The starting design was a 115-residue nanobody (VHH) modelled against a patch of helices and loops on a beta-N-acetylhexosaminidase from Bifidobacteriaceae. All structures and binding effects described here were computed, not measured.

Target sequence: MSTNQLRQSASVWGSQLAAAGINVDLAPVLGTVVANRAANAPIGALYRDFGLDAAGNAAQGTAFVQGMADAGVQSAIKHYPGLGAVTGNTDFTADGILDTTTTLDGTEIKAFDTTIDQADPAMVMMALATYQAIDPNDPAVFSSIIIDGHLRGDLGYDGVVISDSMSAAAVSAYDTTQLGVKLVEAGGDLVCIGDTNYVVPILDGLSTRAASDPAFANKVTQSAIRVMTLKIKMGLA

Starting nanobody sequence: QLQLVESGGGLVQAGGSMRLSCAASRNVIDYKVGWHRQAPGKQRELVAKIVRTAIRYADSVKGRFTISRDNTKNTVYLQMNSLKVEDTAVYYCAARLFLPYITYWGQGTQVTVSS

The predicted pose of the binder on its target:
Amino acid sequence: MSTNQLRQSASVWGSQLAAAGINVDLAPVLGTVVANRAANAPIGALYRDFGLDAAGNAAQGTAFVQGMADAGVQSAIKHYPGLGAVTGNTDFTADGILDTTTTLDGTEIKAFDTTIDQADPAMVMMALATYQAIDPNDPAVFSSIIIDGHLRGDLGYDGVVISDSMSAAAVSAYDTTQLGVKLVEAGGDLVCIGDTNYVVPILDGLSTRAASDPAFANKVTQSAIRVMTLKIKMGLA
Amino acid sequence: QLQLVESGGGLVQAGGSMRLSCAASRNVIDYKVGWHRQAPGKQRELVAKIVRTAIRYADSVKGRFTISRDNTKNTVYLQMNSLKVEDTAVYYCAARLFLPYITYWGQGTQVTVSS
Repeated sequence: MSTNQLRQSASVWGSQLAAAGINVDLAPVLGTVVANRAANAPIGALYRDFGLDAAGNAAQGTAFVQGMADAGVQSAIKHYPGLGAVTGNTDFTADGILDTTTTLDGTEIKAFDTTIDQADPAMVMMALATYQAIDPNDPAVFSSIIIDGHLRGDLGYDGVVISDSMSAAAVSAYDTTQLGVKLVEAGGDLVCIGDTNYVVPILDGLSTRAASDPAFANKVTQSAIRVMTLKIKMGLA
Repeated sequence: QLQLVESGGGLVQAGGSMRLSCAASRNVIDYKVGWHRQAPGKQRELVAKIVRTAIRYADSVKGRFTISRDNTKNTVYLQMNSLKVEDTAVYYCAARLFLPYITYWGQGTQVTVSS
């Protein structure tokens, strides 16, 4: 499918989503599978991607985001900085999800950078993997090196940074009250969660930390401004 | 609002050099600034950008092009060396501030590289 054909199709799909009341679609996946596809559990083994190299994935991702936007539906490109080098691991619940090879000058990041510059996506969704060559201490979703330092600082992304699902096994060892705090501290804005039981503890953690830490309260305000700006752009506020 | 005016484009032979200038109507020190280009029938692509102190280039121009800015003159530059026919495009200056999520564009300047 050419990029022009994909943009046209995405506009049709976006119109169907808009008619159903959807205003943001958490797509597309831009990760570039660099290992054996059958061994890449999050993307390649499930055929969740465009199935191209990094340049092709960026071109198709750009067309997809633009087509959705033509229909008034915003997009979240995912999963920054990329899940294409992650391999399946039956022990991932104990040790989390690891990427041992990706660096900040790698090909997957270039695809995200290109798509950000060309399509201006409303959101970027953070991966829950730990990128040992970039920040061995925190998963990408909680890494100020990856979010504030690189995505915002080096690439200049000023939109909404959303987590992947915080109820996932990869982050289950974290205190629920710290999930929002760690995301916002790293430079993120919006917690994605599939279990409503997480809502009150997350809010309690944010409120408690903001009450005692003025610098953190300012980061909450900046995150709120990003989310509110998007809502206004979409006509929701 | 911010106005951006490109200059310095034109016809150049392959292997030659050219410097593009982008005059801003006000200080752009807090803006993400850059150059994009669009060849006929192709999508607009990033050529180079400055984000705070970080500078990034498209792979196709790395080592041949240099982006810079002079904040005292409110001007962004693109020095283009070792030009190739493939560099033929309309070049656009761009500037973006965090809020209100608006990218300001110049009108563009044509660069034509002849063999």

Numbering is sequential along each chain, without an antibody scheme. In CDR2, binder Lys49 formed salt bridges with target Asp113 and Asp117 and hydrogen-bonded to the Leu155 backbone. Binder Arg56 paired with Asp113 and rested against Leu155, and binder Val51 covered Gly156. In CDR3, Arg96 bridged target Asp120 and Asp158, while Phe98, Leu99 and Tyr101 lay across target Asp158, Gly159 and the helix carrying Ile225, Arg226 and Thr229. In the framework, Arg44 made a backbone hydrogen bond to target Gln118, and Asp59 paired with target Lys110, which also lay near the like charge of binder Lys62. Each mutant was built on, and compared with, the best design so far, termed the working design.

Once L97I/F98I was made, the binder was predicted to grip the target more loosely than the starting design. Binder Leu97 had made no lasting contact, whereas Phe98 had lain against target Asp158 and Arg226. The mutant could not be placed reliably, so its contacts were unknown. Loss of the ring was the likelier cause, although this pair did not separate the changes.

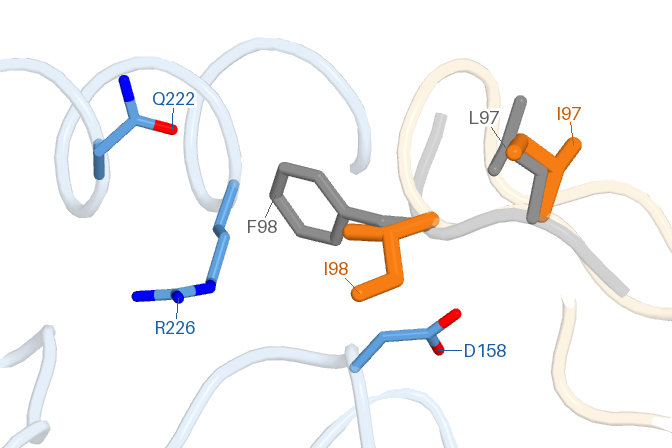
L97I/F98I overlaid on the earlier pose, with old side chains gray, new ones orange, and target Asp158, Gln222 and Arg226 blue. Throughout, dashed lines are the polar contacts of just the one model drawn; some don't hold up in repeat predictions, and the text doesn't count them.

V51N/F98D produced weaker predicted binding. Two hydrophobic binder residues became polar, and no dependable binding mode emerged. Asparagine may have been a poor cover for target Gly156, and aspartate at position 98 would have brought negative charge near target Asp158.

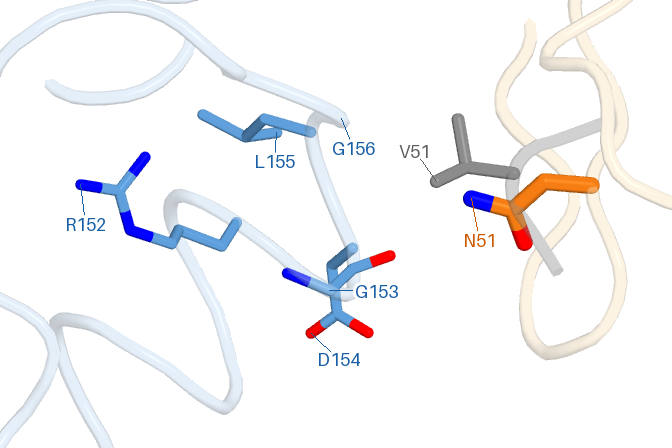
V51N overlaid on the earlier pose, beside target Arg152 through Gly156.

Computed affinity after R56L/Y101N was reduced. Leucine could not keep the salt bridge from binder Arg56 to target Asp113. Asparagine was probably too short to stand in for Tyr101, which had hydrogen-bonded to the target Asp158 backbone and touched Gly159 and Thr229. With the mutant's placement uncertain, neither change could be singled out.

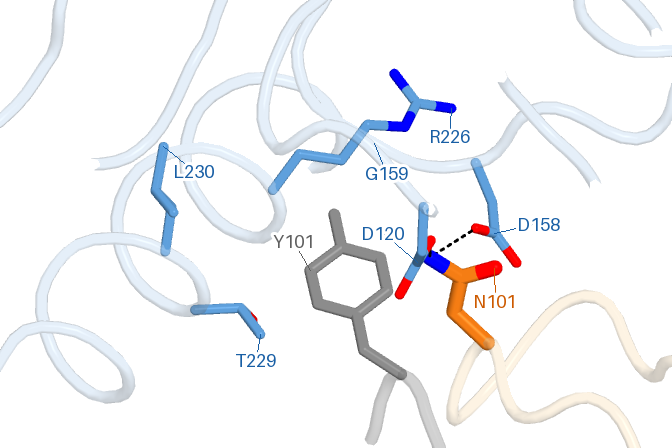
Y101N with target residues including Asp158, Gly159 and Thr229.

The F98I mutant was predicted to bind less tightly than the working design. This isolated one change from the first pair and showed that it sufficed to leave the pose unresolved. In the starting arrangement, a flat ring presumably spanned target Asp158 and Arg226 better than a shorter, branched side chain could.

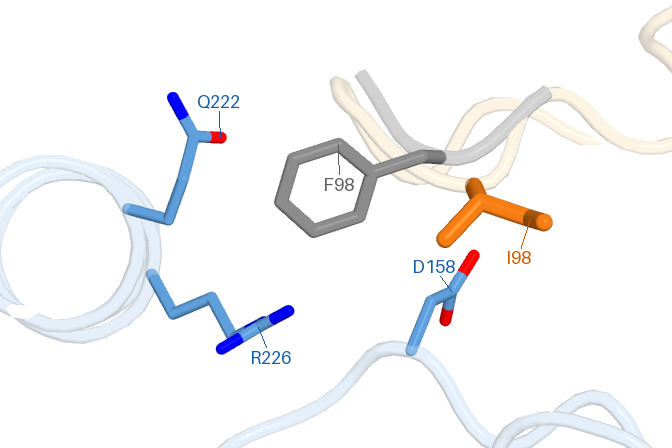
F98I overlaid on the earlier pose, near target Asp158, Gln222 and Arg226.

With V51A/F98K, binding was expected to be compromised. Alanine offered less surface to target Gly156, and lysine replaced the ring with a flexible, charged chain. Although lysine could in principle pair with target Asp158, it would also approach the positive Arg226. No reliable pose was available to test either explanation, and the starting design was retained.

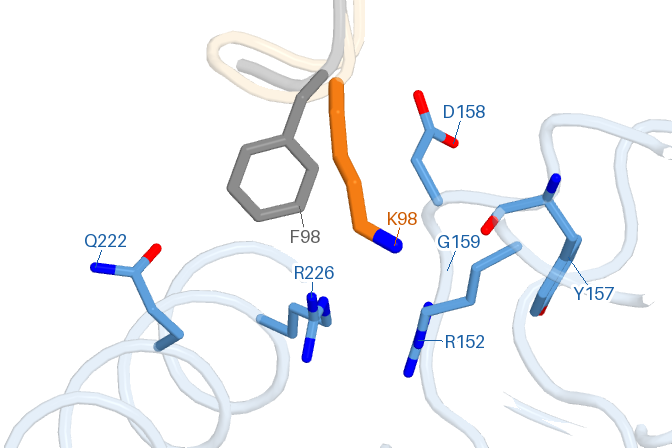
F98K overlaid on the earlier pose, with target residues including Arg152, Asp158 and Arg226.

In a word, the prediction for L97I/Y101F was better. Binder Ile97 brushed target Asp158, where leucine had made no steady contact. Phe101 stayed against Asp158 and Thr229 but lost the Gly159 contact and the hydrogen bond to the Asp158 backbone. That bond was evidently dispensable, perhaps because it scarcely repaid the cost of removing water from the hydroxyl. The contacts did not show which change helped, and both entered the working design.

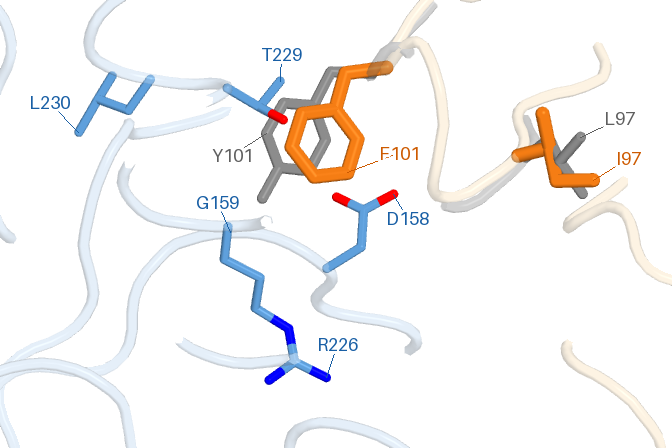
L97I/Y101F with target Asp158, Gly159, Arg226, Thr229 and Leu230.

Once R56G/P100G was introduced, the modelled binder held the target more tightly than the working design did. Gly56 gave up the arginine's contacts with target Asp113 and Leu155, while Gly100, unlike the proline, grazed Asp158 and Thr229. The pose also shifted. Binder Lys32 gained salt bridges to target Asp120 and Asp158, and binder Gln43 a hydrogen bond to Asn4. In exchange, Lys49 lost target Asp113, and Phe98 left target Ile225 and Arg226. Replacing rigid proline with flexible glycine may have let CDR3 settle differently, but the pair did not establish this. Both changes were carried forward.

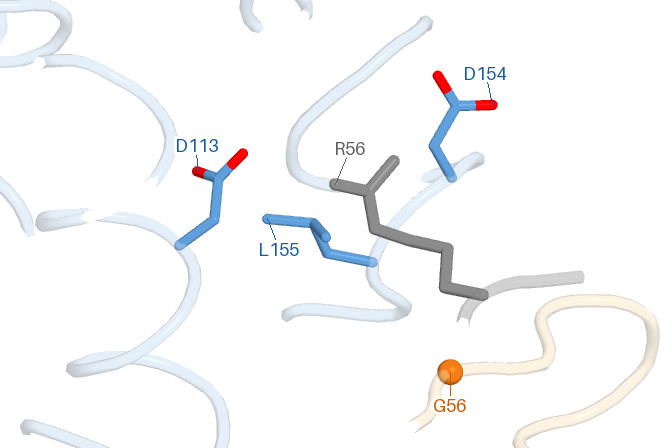
R56G with target Asp113, Asp154 and Leu155.

F98Y/G100L gave much weaker predicted binding. Both binder positions had adjoined target Asp158, and Gly100 had also skimmed Thr229. The mutant had no trustworthy pose. An added hydroxyl and a bulky leucine may have crowded this spot, or the loop may have needed backbone angles that glycine adopts most easily.

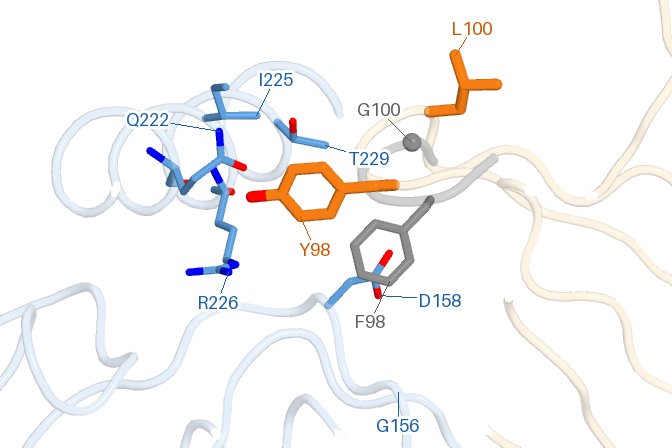
F98Y/G100L overlaid on the earlier pose, with target residues including Asp158, Arg226 and Thr229.

Predicted affinity after F98K/L99T fell sharply. Binder Phe98 and Leu99 had both leaned on target Asp158, and Leu99 had made backbone hydrogen bonds to Asp158 and Thr229. The changes removed hydrophobic surface, and beta-branched threonine might have disturbed that backbone geometry, though the model was too uncertain to show new contacts.

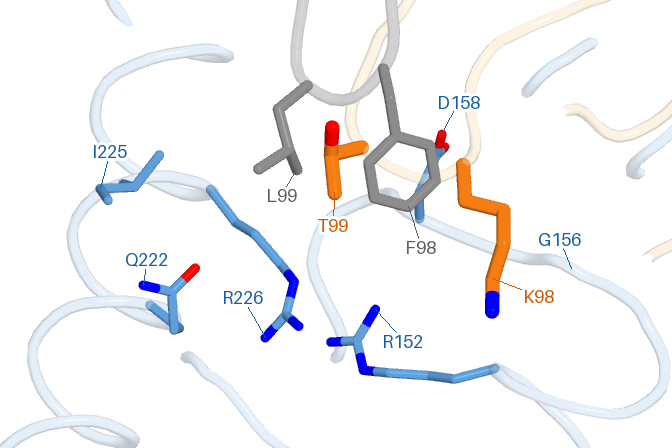
F98K/L99T with target residues including Asp158, Ile225 and Arg226.

The V51N mutant was computed to bind far less tightly than the working design. This single change left no convincing pose, which pointed to the importance of the contact between binder Val51 and target Gly156. Glycine leaves its backbone exposed to close approach, and a compact nonpolar group probably fitted there better than an amide needing hydrogen-bond partners.

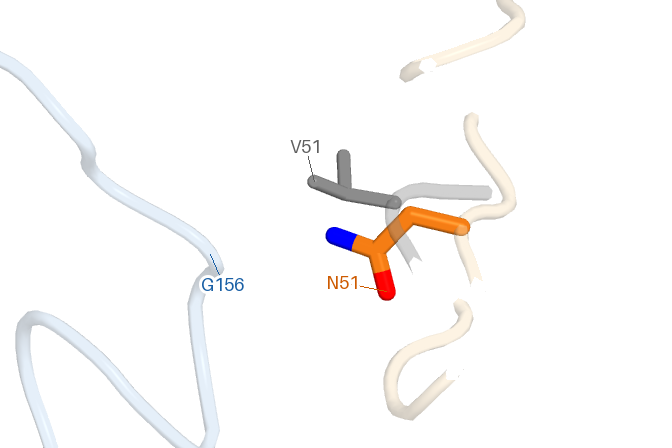
V51N beside target Gly156.

With K32R/L99N, binding was expected to be severely compromised. Binder Lys32 had bridged target Asp120 and Asp158. Arginine kept the charge, but its larger head may not have fitted, while Asn99 put a polar group where leucine had rested against Asp158. The complex could not be modelled with confidence, and either change could have been responsible.

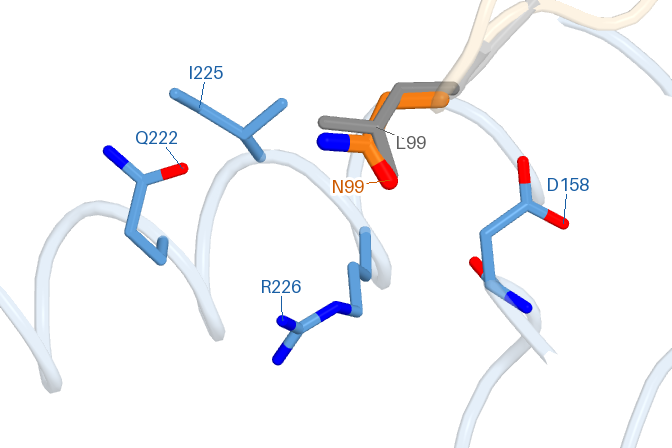
L99N with target Asp158, Gln222, Ile225 and Arg226.

The computed verdict on F98I/F101I was better. Binder Ile98 only grazed target Asp158, Ile101 kept the contacts with target Ile232 and Lys233 that Phe101 had made in the shifted pose, and Leu99 lost its backbone hydrogen bond to Thr229. These contacts did not explain the gain. F98I had been unfavorable in the starting design, but the ring had since left target Arg226 and may have become easier to replace. Alternatively, F101I may have outweighed its cost. Both changes joined the working design.

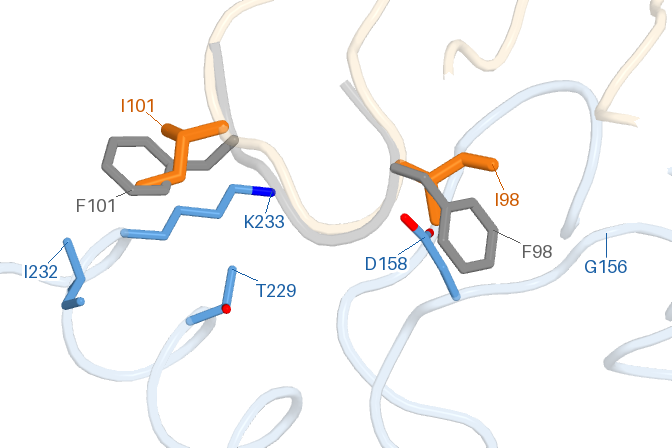
F98I/F101I with target Gly156, Asp158, Thr229, Ile232 and Lys233.

Once V51A/R96K was made, the predicted grip on the target became far looser. Alanine trimmed the binder side chain covering target Gly156. Lysine preserved the charge of Arg96 but lacked the broad guanidinium group that had engaged target Asp120 and Asp158 together. Either loss was a plausible cause, and no settled pose distinguished them.

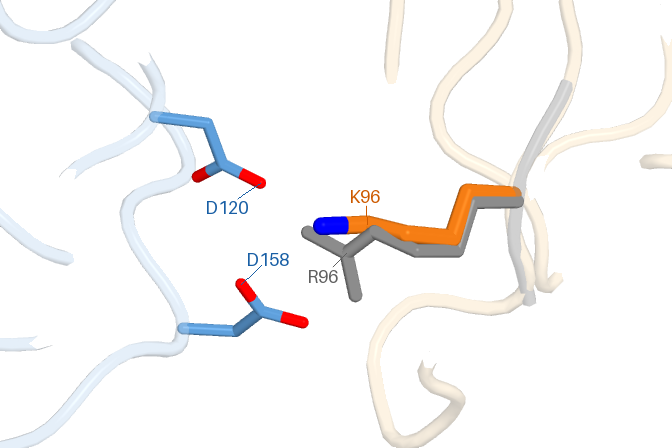
R96K overlaid on the earlier pose, with target Asp120 and Asp158.

K49G/V51Q produced much weaker modelled binding. Glycine removed the binder side chain that had paired with target Asp117, lain against Leu155 and hydrogen-bonded to its backbone. Glutamine placed a longer, polar group opposite target Gly156. The mutant could not be positioned reliably, possibly because two CDR2 anchors had been altered at once.

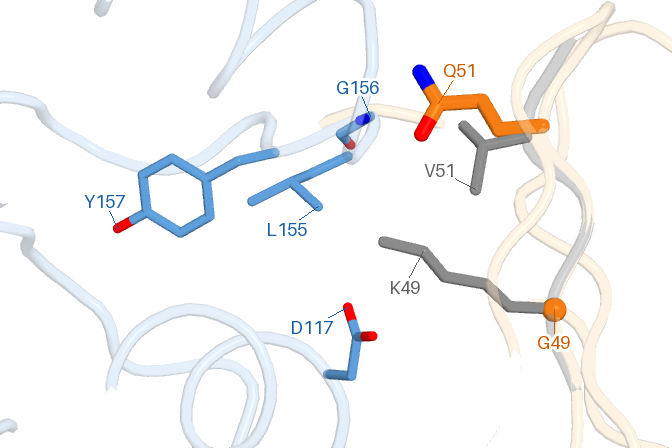
K49G/V51Q overlaid on the earlier pose, with target Asp117, Leu155, Gly156 and Tyr157.

Computed affinity after G56R was improved. Where glycine had made no stable contact, the restored binder arginine lay along target Leu155 and Asp117, forming a salt bridge with Asp117 rather than its original partner, Asp113. Binder Lys49 sat less closely against Asp117 but kept its salt bridge, and Leu99 gained contact with target Arg226. Arginine thus appeared to suit this acidic patch, suggesting that the earlier gain from R56G/P100G owed more to P100G. The change was kept.

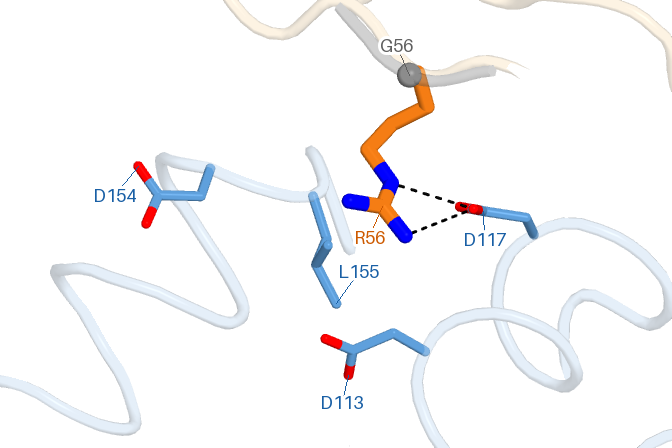
G56R with target Asp113, Asp117, Asp154 and Leu155.

The L99Y mutant was predicted to bind about as tightly as the working design. Binder Tyr99 retained leucine's contacts with target Ile225 and Arg226 and its backbone hydrogen bond to Asp158. It added packing against Asp158, a hydrogen bond to Arg226 and a backbone hydrogen bond to Thr229. The extra contacts brought no clear benefit, perhaps because they displaced equally good interactions with water, and Leu99 was retained.

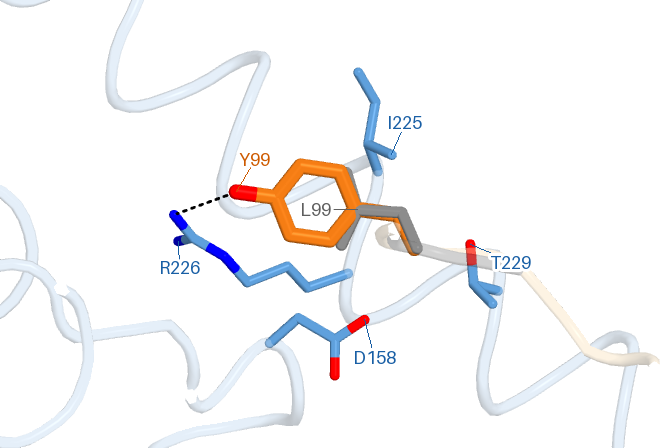
L99Y with target Asp158, Ile225, Arg226 and Thr229.

The best design overall was the working design obtained with G56R, which differed from the start by L97I/F98I/P100G/Y101I. It was predicted to bind far better than the starting design, and its interface was modelled with confidence.

Final nanobody sequence: QLQLVESGGGLVQAGGSMRLSCAASRNVIDYKVGWHRQAPGKQRELVAKIVRTAIRYADSVKGRFTISRDNTKNTVYLQMNSLKVEDTAVYYCAARIILGIITYWGQGTQVTVSS

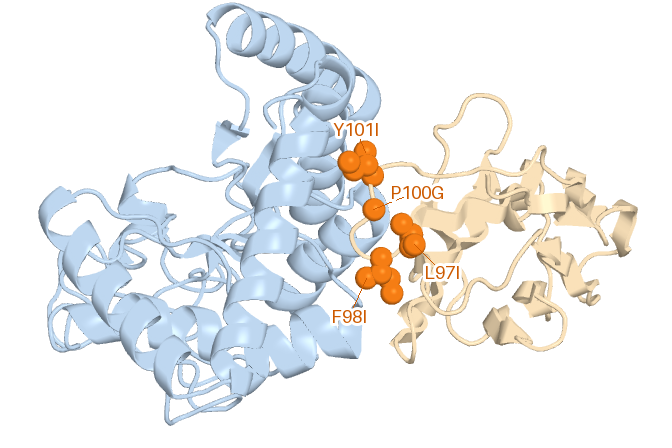
The whole final complex, with the target pale blue, the binder pale orange and side chains that differ from the start as orange spheres.

Overall, the predictions favored a binder that met the target's acidic residues with positive side chains: Lys32 and Arg96 at target Asp120 and Asp158, and Lys49 and Arg56 at target Asp117, beside Leu155. They also favored nonpolar packing, with a compact valine at binder position 51 over target Gly156, leucine or tyrosine at 99 against Ile225 and Arg226, and isoleucine at 101 against Ile232 and Lys233. Glycine at 100 accompanied the preferred pose, and the value of a ring at 98 appeared to depend on context. Framework Gln43 added hydrogen bonds to target Asn4 and Arg7, and framework Leu46 met Asp117 and Gln118.

The clearest change to avoid was asparagine at binder position 51. On the less direct evidence of paired changes, the predictions also disfavored alanine or glutamine there, charge at 98, small polar residues at 99, bulk at 100, removal of Lys49, and exchanges between lysine and arginine at 32 or 96, where shape may have mattered as much as charge.